# Shaping a minibinder against Immunity protein 48

The target is Immunity protein 48, from Bacillota.

Target sequence: MKENTVNEAIEMVDKFLSLVTIDLDDDLDKQLVAAYIFGMLNGKAHEELIQPTDVQALMIRIGIDKLSYPTETAYQMTQFMIDATDREFHPTVNDIIHRGIEAYYLFVEKNYDKLVGDFKYIIETIKQE

Starting binder: MSDDFFDEMLAENRRAFREALEEFAEKKAEELGISPDAFENLEEIASEFPEEIAELFLERLEE

Co-folded model of the target and the binder:
């Protein structure tokens, strides 16, 4: 049960990452995509009753395996995302996390065109600021 | 979806994260033989042992 939902979360992230273009040498790109992914993981966890501590662990795993973070940095990135769930901590990252939650539902509907468009729009908007 | 709904979802995650850090801090303080006042320095303890905390979370994923 848990193992299946964890594997599905990783497969969701793999599919998402195959749909978008990310510069893994750009720390800003990595931070923004990590926030979006964190939102998607929270959406999935809510709908499929994944424990919050598993969401945190998944974020660390993804940071290491998919975003090329050292283990220490993957933890620090995860703590930053959790802190940003408070809008006062980081309004911009908070907005990205919220868009990521919505993106989970687009993913479930297989509405990949809207998903990719939403990600591209918010990332480009933030980079022009 | 409502922003209030998403905010509650994320608050649950934030609360669970804090509880996990408190549990780690208690175990680490006991291991080092230091004061129960470790709760007052939760973020400092977390900043000193980020790799160990990461491994704790990753172990939970396999359970």
């Amino acid at each position: 049960m848990k193992e299946n939902t964890v594997n599905e979360a990783i497969e969701m992230v793999d599919k998402f990452l195959s749909l978008v273009t990310i510069d893994l040498d750009d720390d800003l790109d990595k931070q923004l995509v990590a926030a979006y992914i964190f939102g998607m993981l929270n959406g999935k966890a809510h709908e499929e009753l994944i424990q919050p501590t598993d969401v945190q662990a998944l974020m660390i795993r993804i940071g290491i395996d998919k975003l090329s973070y050292p283990t220490e940095t993957a933890y620090q990135m995860t703590q930053f995302m959790i802190d940003a769930t408070d809008r006062e901590f980081h309004p911009t990252v908070n907005d990205i996390i919220h868009r990521g939650i919505e993106a989970y539902y687009l993913f479930v509907e297989k509405n990949y065109d809207k998903l990719v468009g939403d990600f591209k729009y918010i990332i480009e908007t933030i980079k022009q600021e | 979806m409502s922003d209030d709904f998403f905010d509650e979802m994320l608050a649950e995650n934030r609360r669970a994260f804090r509880e996990a850090l408190e549990e780690f801090a208690e175990k680490k303080a006991e291991e080092l033989g230091i004061s129960p006042d470790a709760f007052e320095n939760l973020e400092e303890i977390a900043s000193e042992f980020p790799e160990e905390i990461a491994e704790l979370f990753l172990e939970r994923l396999e359970e």

All structures and binding outcomes here are computed predictions, and none is measured in the laboratory.

## The middle of binder helix 3

Q: The starting binder is the first template. Its glutamate 55 only grazes target Thr71. What happens on swapping glutamate 55 to threonine?

A: The variant ranks about level, and the template stays. Thr55 finds no lasting partner, and binder Pro50, Glu51 and Ala54 lose some packing. The glutamate seems to contribute little.

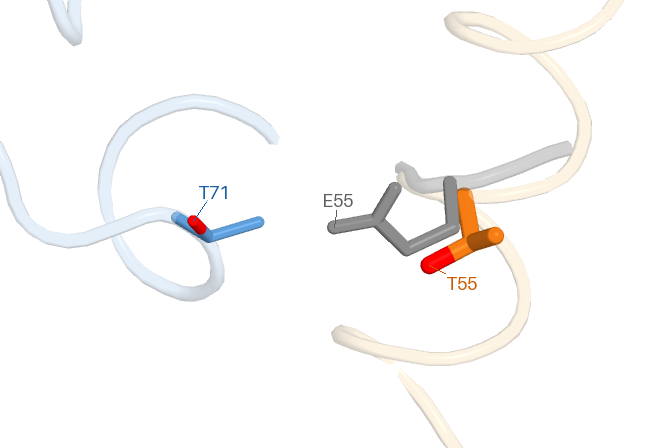
Glutamate 55 to threonine beside target Thr71, with the old side chain gray, the new one orange and the target blue. Throughout, dashed lines are the polar contacts of just the one model drawn; the text counts only contacts that most of the models share.

Q: Binder Leu58 rests against target Ile60 and Arg61. How does leucine 58 to histidine fare?

A: Computed binding goes down sharply, and the swap is dropped. The binder can no longer be placed reliably. A polar ring is probably a poor match for Ile60 and the hydrocarbon stem of Arg61.

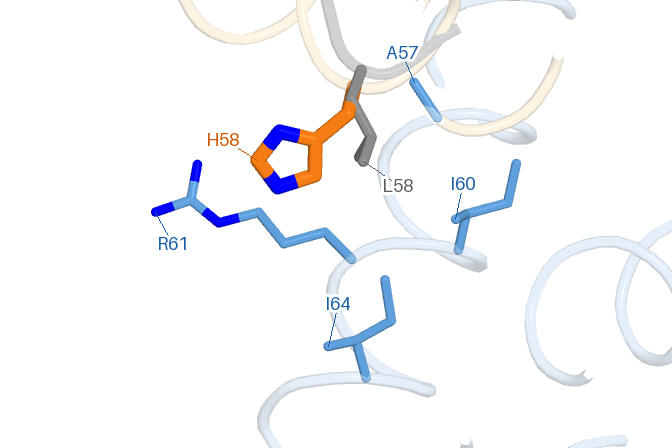
Leucine 58 to histidine, with target Ala57, Ile60, Arg61 and Ile64.

## Mid-helix 1 and the ends of helix 3

Q: In helix 1, binder Glu12 has no regular contact with the target. What does glutamate 12 to tyrosine do?

A: The rank hardly moves, so the template is kept. Tyr12 does not engage the target either, which likely explains the indifference.

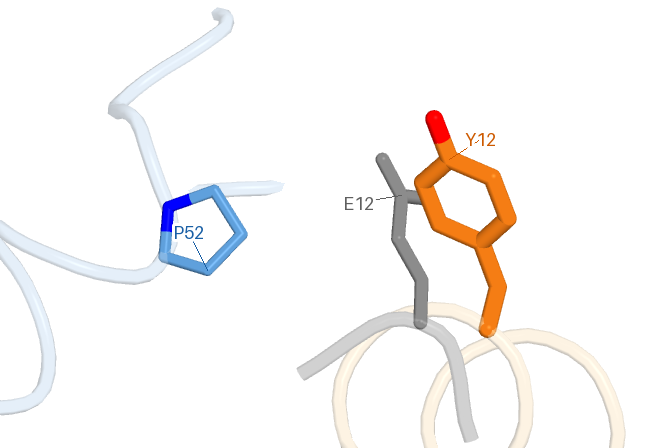
Glutamate 12 to tyrosine, with target Pro52.

Q: Binder Asn13 lightly brushes target Asn42. What comes of asparagine 13 to threonine?

A: It is comparable by the score and is not adopted. Thr13 hydrogen-bonds to target Asn42, touches Val55 and makes a backbone hydrogen bond to Gln56. Binder Asp3 also engages target His98. These added contacts do not explain the flat result.

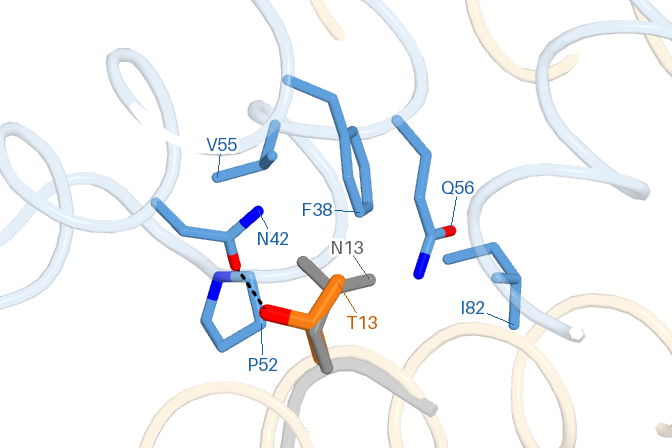
Asparagine 13 to threonine among target Phe38, Asn42, Pro52, Val55, Gln56 and Ile82.

Q: In helix 3, binder Ala54 meets target Ile60 and Tyr75, while binder Leu61 lies against target Val6, Asp54, Ala57 and Leu58. What follows from alanine 54 to lysine together with leucine 61 to glutamate?

A: The pair is expected to hurt badly and is discarded. No dependable bound arrangement emerges. Both swaps put charge against largely nonpolar surface, a plausible cause, though their effects cannot be separated.

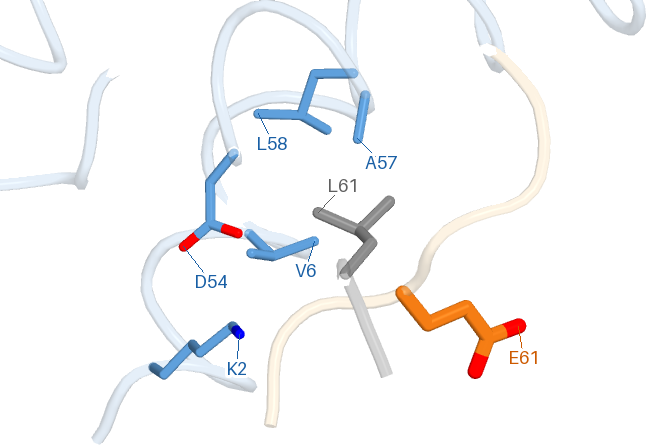
Leucine 61 to glutamate, overlaid on the template's pose, with target Lys2, Val6, Asp54, Ala57 and Leu58.

Q: Binder Met9 touches target His46 and Ile101. How does methionine 9 to tyrosine compare?

A: Computed binding holds about steady, and methionine stays. Tyr9 lies against target Asn42 and His46, and binder Phe6 trades target Glu102 for His46. Binder Leu10 loses target Ile97 and Ile101, so gains and losses may cancel.

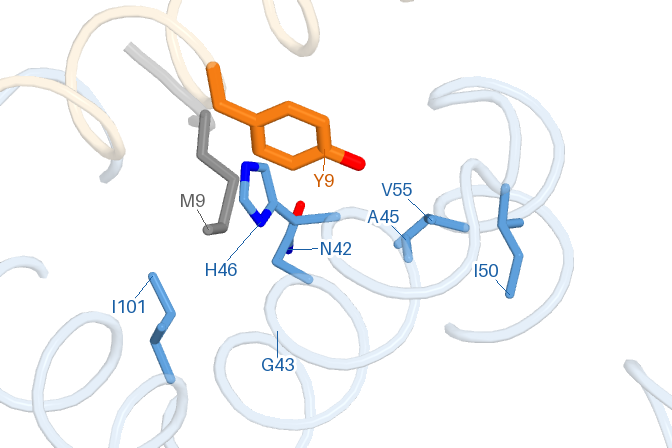
Methionine 9 to tyrosine, with nearby target residues including Asn42, His46 and Ile101.

Q: Early in helix 3, binder Pro50 sits against target Glu72 and Tyr75. What is the effect of proline 50 to tyrosine?

A: This variant ranks lower and is set aside. Tyr50 keeps the same partners, but binder Ala54, Arg60 and Leu61 lose contacts with target Ile60, Lys2 and Asp54, respectively. Proline often suits the first turn of a helix, and a bulky replacement may alter how this one sits.

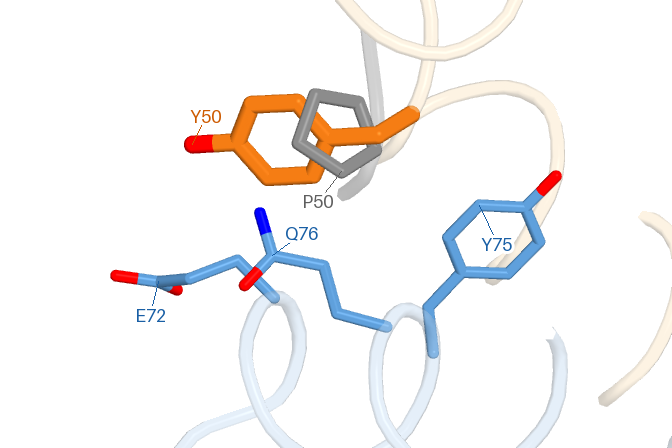
Proline 50 to tyrosine, with target Glu72, Tyr75 and Gln76.

## The target-facing sides of helices 1 and 3

Q: Binder Phe6 contacts target His98, Ile101 and Glu102. Where does phenylalanine 6 to tryptophan rank?

A: It ranks higher and becomes the template. Trp6 keeps target Ile101 and reaches His46 and Tyr105, although binder Met9 gives up target Ile101. The broader ring probably covers this aromatic and nonpolar patch more fully.

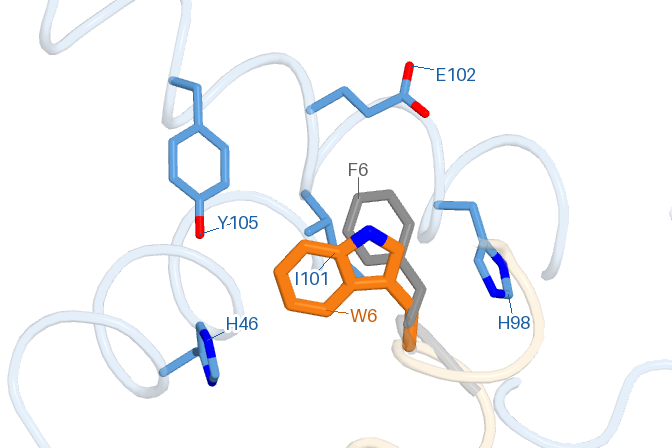
Phenylalanine 6 to tryptophan, with target His46, His98, Ile101, Glu102 and Tyr105.

Q: Binder Asp3 just skims target His98, and binder Pro50 still meets target Glu72 and Tyr75. What if aspartate 3 to arginine is combined with proline 50 to tyrosine?

A: The combination is inferior by the score, and neither swap is kept. Arg3 forms a salt bridge with target Asp95 and hydrogen bonds to Asn94 and His98, but comes close to the like charge of Arg87. Tyr50 adds a hydrogen bond to target Glu72, while binder Leu10 loses target Ile97. Tyr50 alone lowers the earlier template's rank, so the arginine need not be responsible.

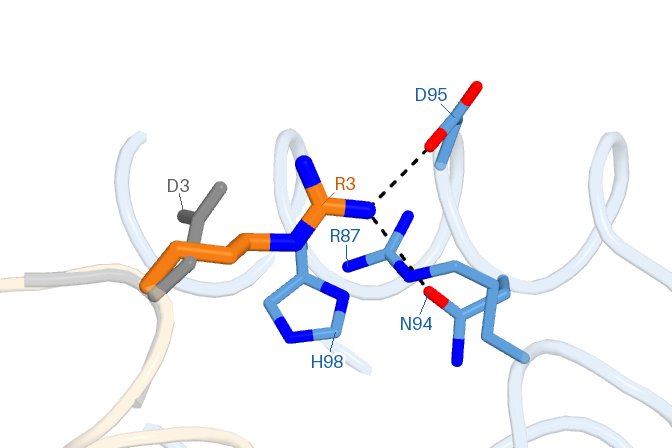
Aspartate 3 to arginine, with target Arg87, Asn94, Asp95 and His98.

Q: In this template, binder Asn13 hydrogen-bonds to target Asn42 and Gln56 and touches Pro52. How does asparagine 13 to leucine do when paired with proline 50 to tyrosine, beside target Glu72 and Tyr75?

A: The variant ranks far lower, leaving the template unchanged. Leu13 nestles against target Phe38, Pro52, Val55 and Ile82 but makes no hydrogen bonds. Tyr50 again bonds to target Glu72, and binder Leu10 loses target Ile97 and Ile101. Losing the polar links at position 13 may add to the cost of Tyr50, but the leucine is not tested alone.

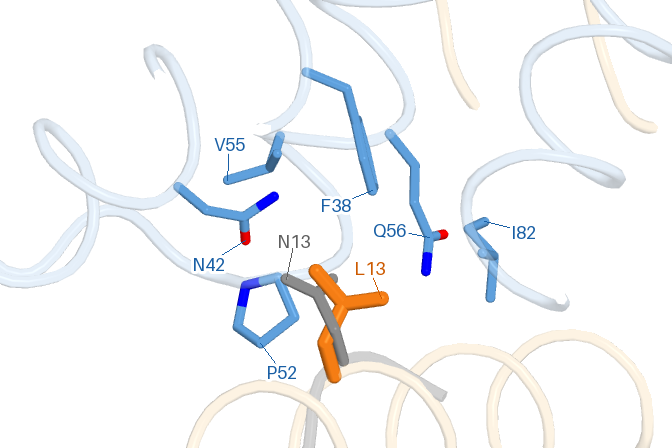
Asparagine 13 to leucine among target Phe38, Asn42, Pro52, Val55, Gln56 and Ile82.

Q: What does leucine 58 to glutamate do to the binder, where the leucine leans on target Ile60 and Arg61?

A: It is expected to hurt greatly, so leucine remains. Glu58 makes only glancing contact with target Ala57, Ile60 and Ile64, and no salt bridge to Arg61 appears. Together with the histidine variant, this suggests that the site needs nonpolar packing despite the positive charge nearby.

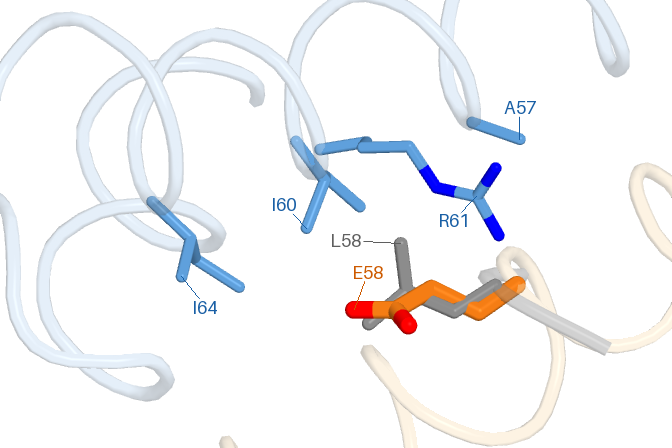
Leucine 58 to glutamate, with target Ala57, Ile60, Arg61 and Ile64.

Q: Binder Asn13 still bonds to target Asn42 and Gln56 and touches Pro52. What results from asparagine 13 to glutamine?

A: Computed binding goes up, and Gln13 joins Trp6 in the template. It preserves the hydrogen bonds while packing against target Phe38, Asn42, Pro52 and Val55. The extra methylene seems to let it fill the site and satisfy the polar groups together, which threonine and leucine each do only in part.

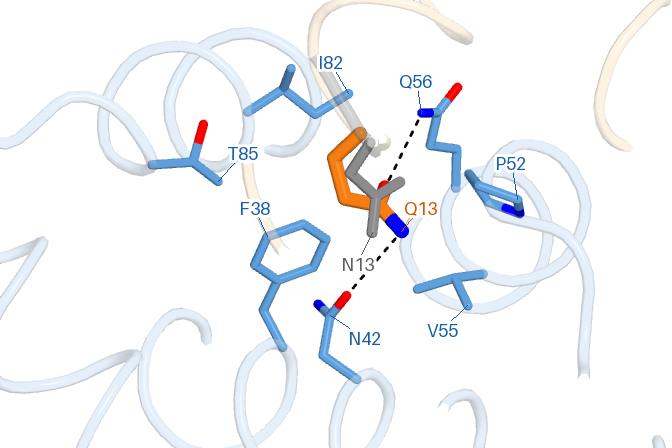
Asparagine 13 to glutamine among target Phe38, Asn42, Pro52, Val55, Gln56, Ile82 and Thr85.

## Around the edges of the interface

Q: Binder Ala20 scarcely reaches target Thr53, and binder Leu42, in helix 2, has no consistent target partner. What about alanine 20 to phenylalanine plus leucine 42 to phenylalanine?

A: This variant is superior by the score, and both swaps enter the template. Phe20 rests on target Thr53, while Phe42 stays out of steady contact. Binder Ala54 regains target Tyr75, and binder Glu51 loses target Thr71. Covering Thr53 is the more visible explanation, but an effect of Phe42 on the binder's own fold cannot be excluded.

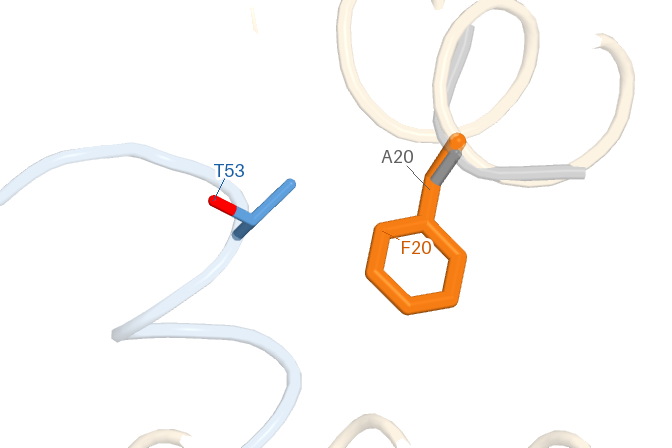
Alanine 20 to phenylalanine, with target Thr53.

Q: Binder Asp7 hydrogen-bonds to target His98, and binder Ala16 touches target Pro52. How do aspartate 7 to methionine and alanine 16 to arginine fare together?

A: They leave the rank much the same and are not carried forward. Met7 merely grazes target His98, whereas Arg16 keeps target Pro52 and hydrogen-bonds to Gln51. The bond gained may offset the bond lost.

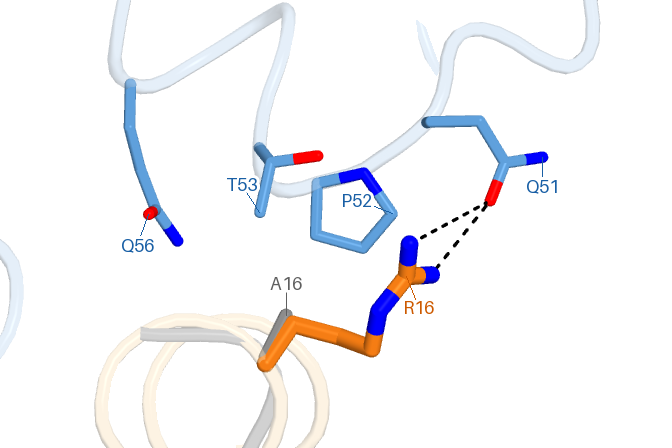
Alanine 16 to arginine, with target Gln51, Pro52, Thr53 and Gln56.

Q: What if the same binder residue, bonded to target His98, is changed alone, as aspartate 7 to histidine?

A: Little change in binding is predicted, and aspartate stays. His7 only brushes target Asn94 and His98, while binder Leu10 picks up contact with His98. The aspartate's hydrogen bond appears dispensable.

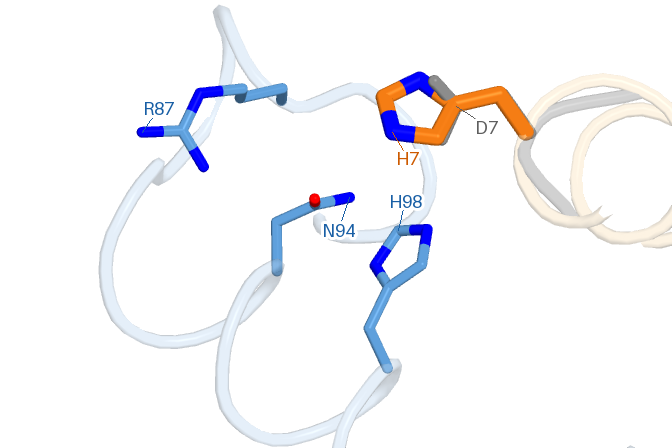
Aspartate 7 to histidine, with target Arg87, Asn94 and His98.

Q: Binder Ile53, in helix 3, lies against target Tyr75. How does isoleucine 53 to leucine rank?

A: It comes out about even with the template, which is retained. Leu53 meets the same ring, though binder Met9 loses target His46. Either branched nonpolar side chain seems to serve.

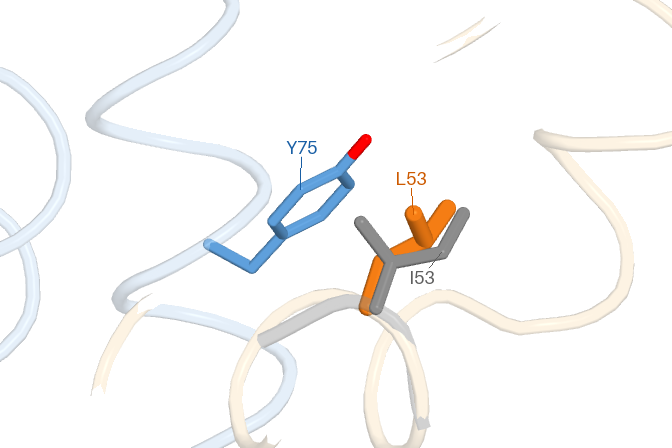
Isoleucine 53 to leucine, with target Tyr75.

Q: With Trp6 now beside it, binder Met9 touches only target His46. What does methionine 9 to tyrosine do in this setting?

A: Computed binding is again about unchanged, and the swap is left out. Tyr9 contacts target Asn42 and His46 and hydrogen-bonds to the His46 backbone. Binder Asp7 gains a salt bridge with target Arg87, but binder Trp6 loses target His98. As before, tyrosine seems to rearrange local contacts without a net benefit.

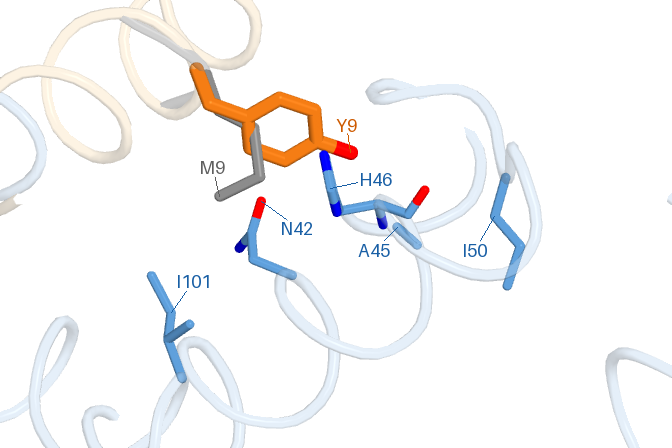
Methionine 9 to tyrosine, with target Asn42, Ala45, His46, Ile50 and Ile101.

## The whole interface

The best design carries phenylalanine 6 to tryptophan, asparagine 13 to glutamine, alanine 20 to phenylalanine and leucine 42 to phenylalanine. It ranks far higher than the starting binder, and its interface is predicted with confidence.

Final binder: MSDDFWDEMLAEQRRAFREFLEEFAEKKAEELGISPDAFENFEEIASEFPEEIAELFLERLEE

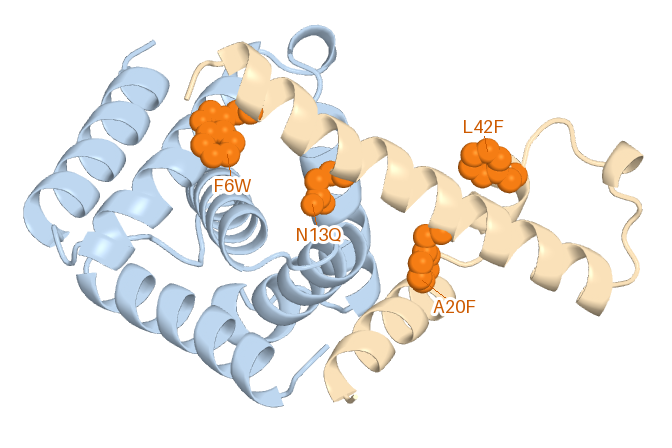
The final complex, with the target pale blue, the binder pale orange and the side chains that differ from the start as orange spheres.

The predictions favor a binder that grips with helices 1 and 3. On helix 1, they favor a broad aromatic ring at position 6, against target His46, His98, Ile101 and Tyr105. At position 13 they favor glutamine, which reaches target Phe38 and Val55 while hydrogen-bonding to Asn42 and Gln56. Binder Phe20 over target Thr53 is favored too, though only tested together with Phe42. Binder Leu10, Arg14, Phe17 and Phe57 also sit in the modelled interface, but no variant tests them.

On helix 3, the predictions favor keeping nonpolar Leu58 against target Ile60 and Arg61, along with Pro50, small Ala54 and nonpolar Leu61. They disfavor histidine or glutamate at binder position 58, charges at 54 and 61 together, and tyrosine at 50, especially alongside leucine at 13. Binder positions 7, 9, 12, 16, 53 and 55 tolerate the swaps tried without a clear predicted gain, even where a new hydrogen bond appears.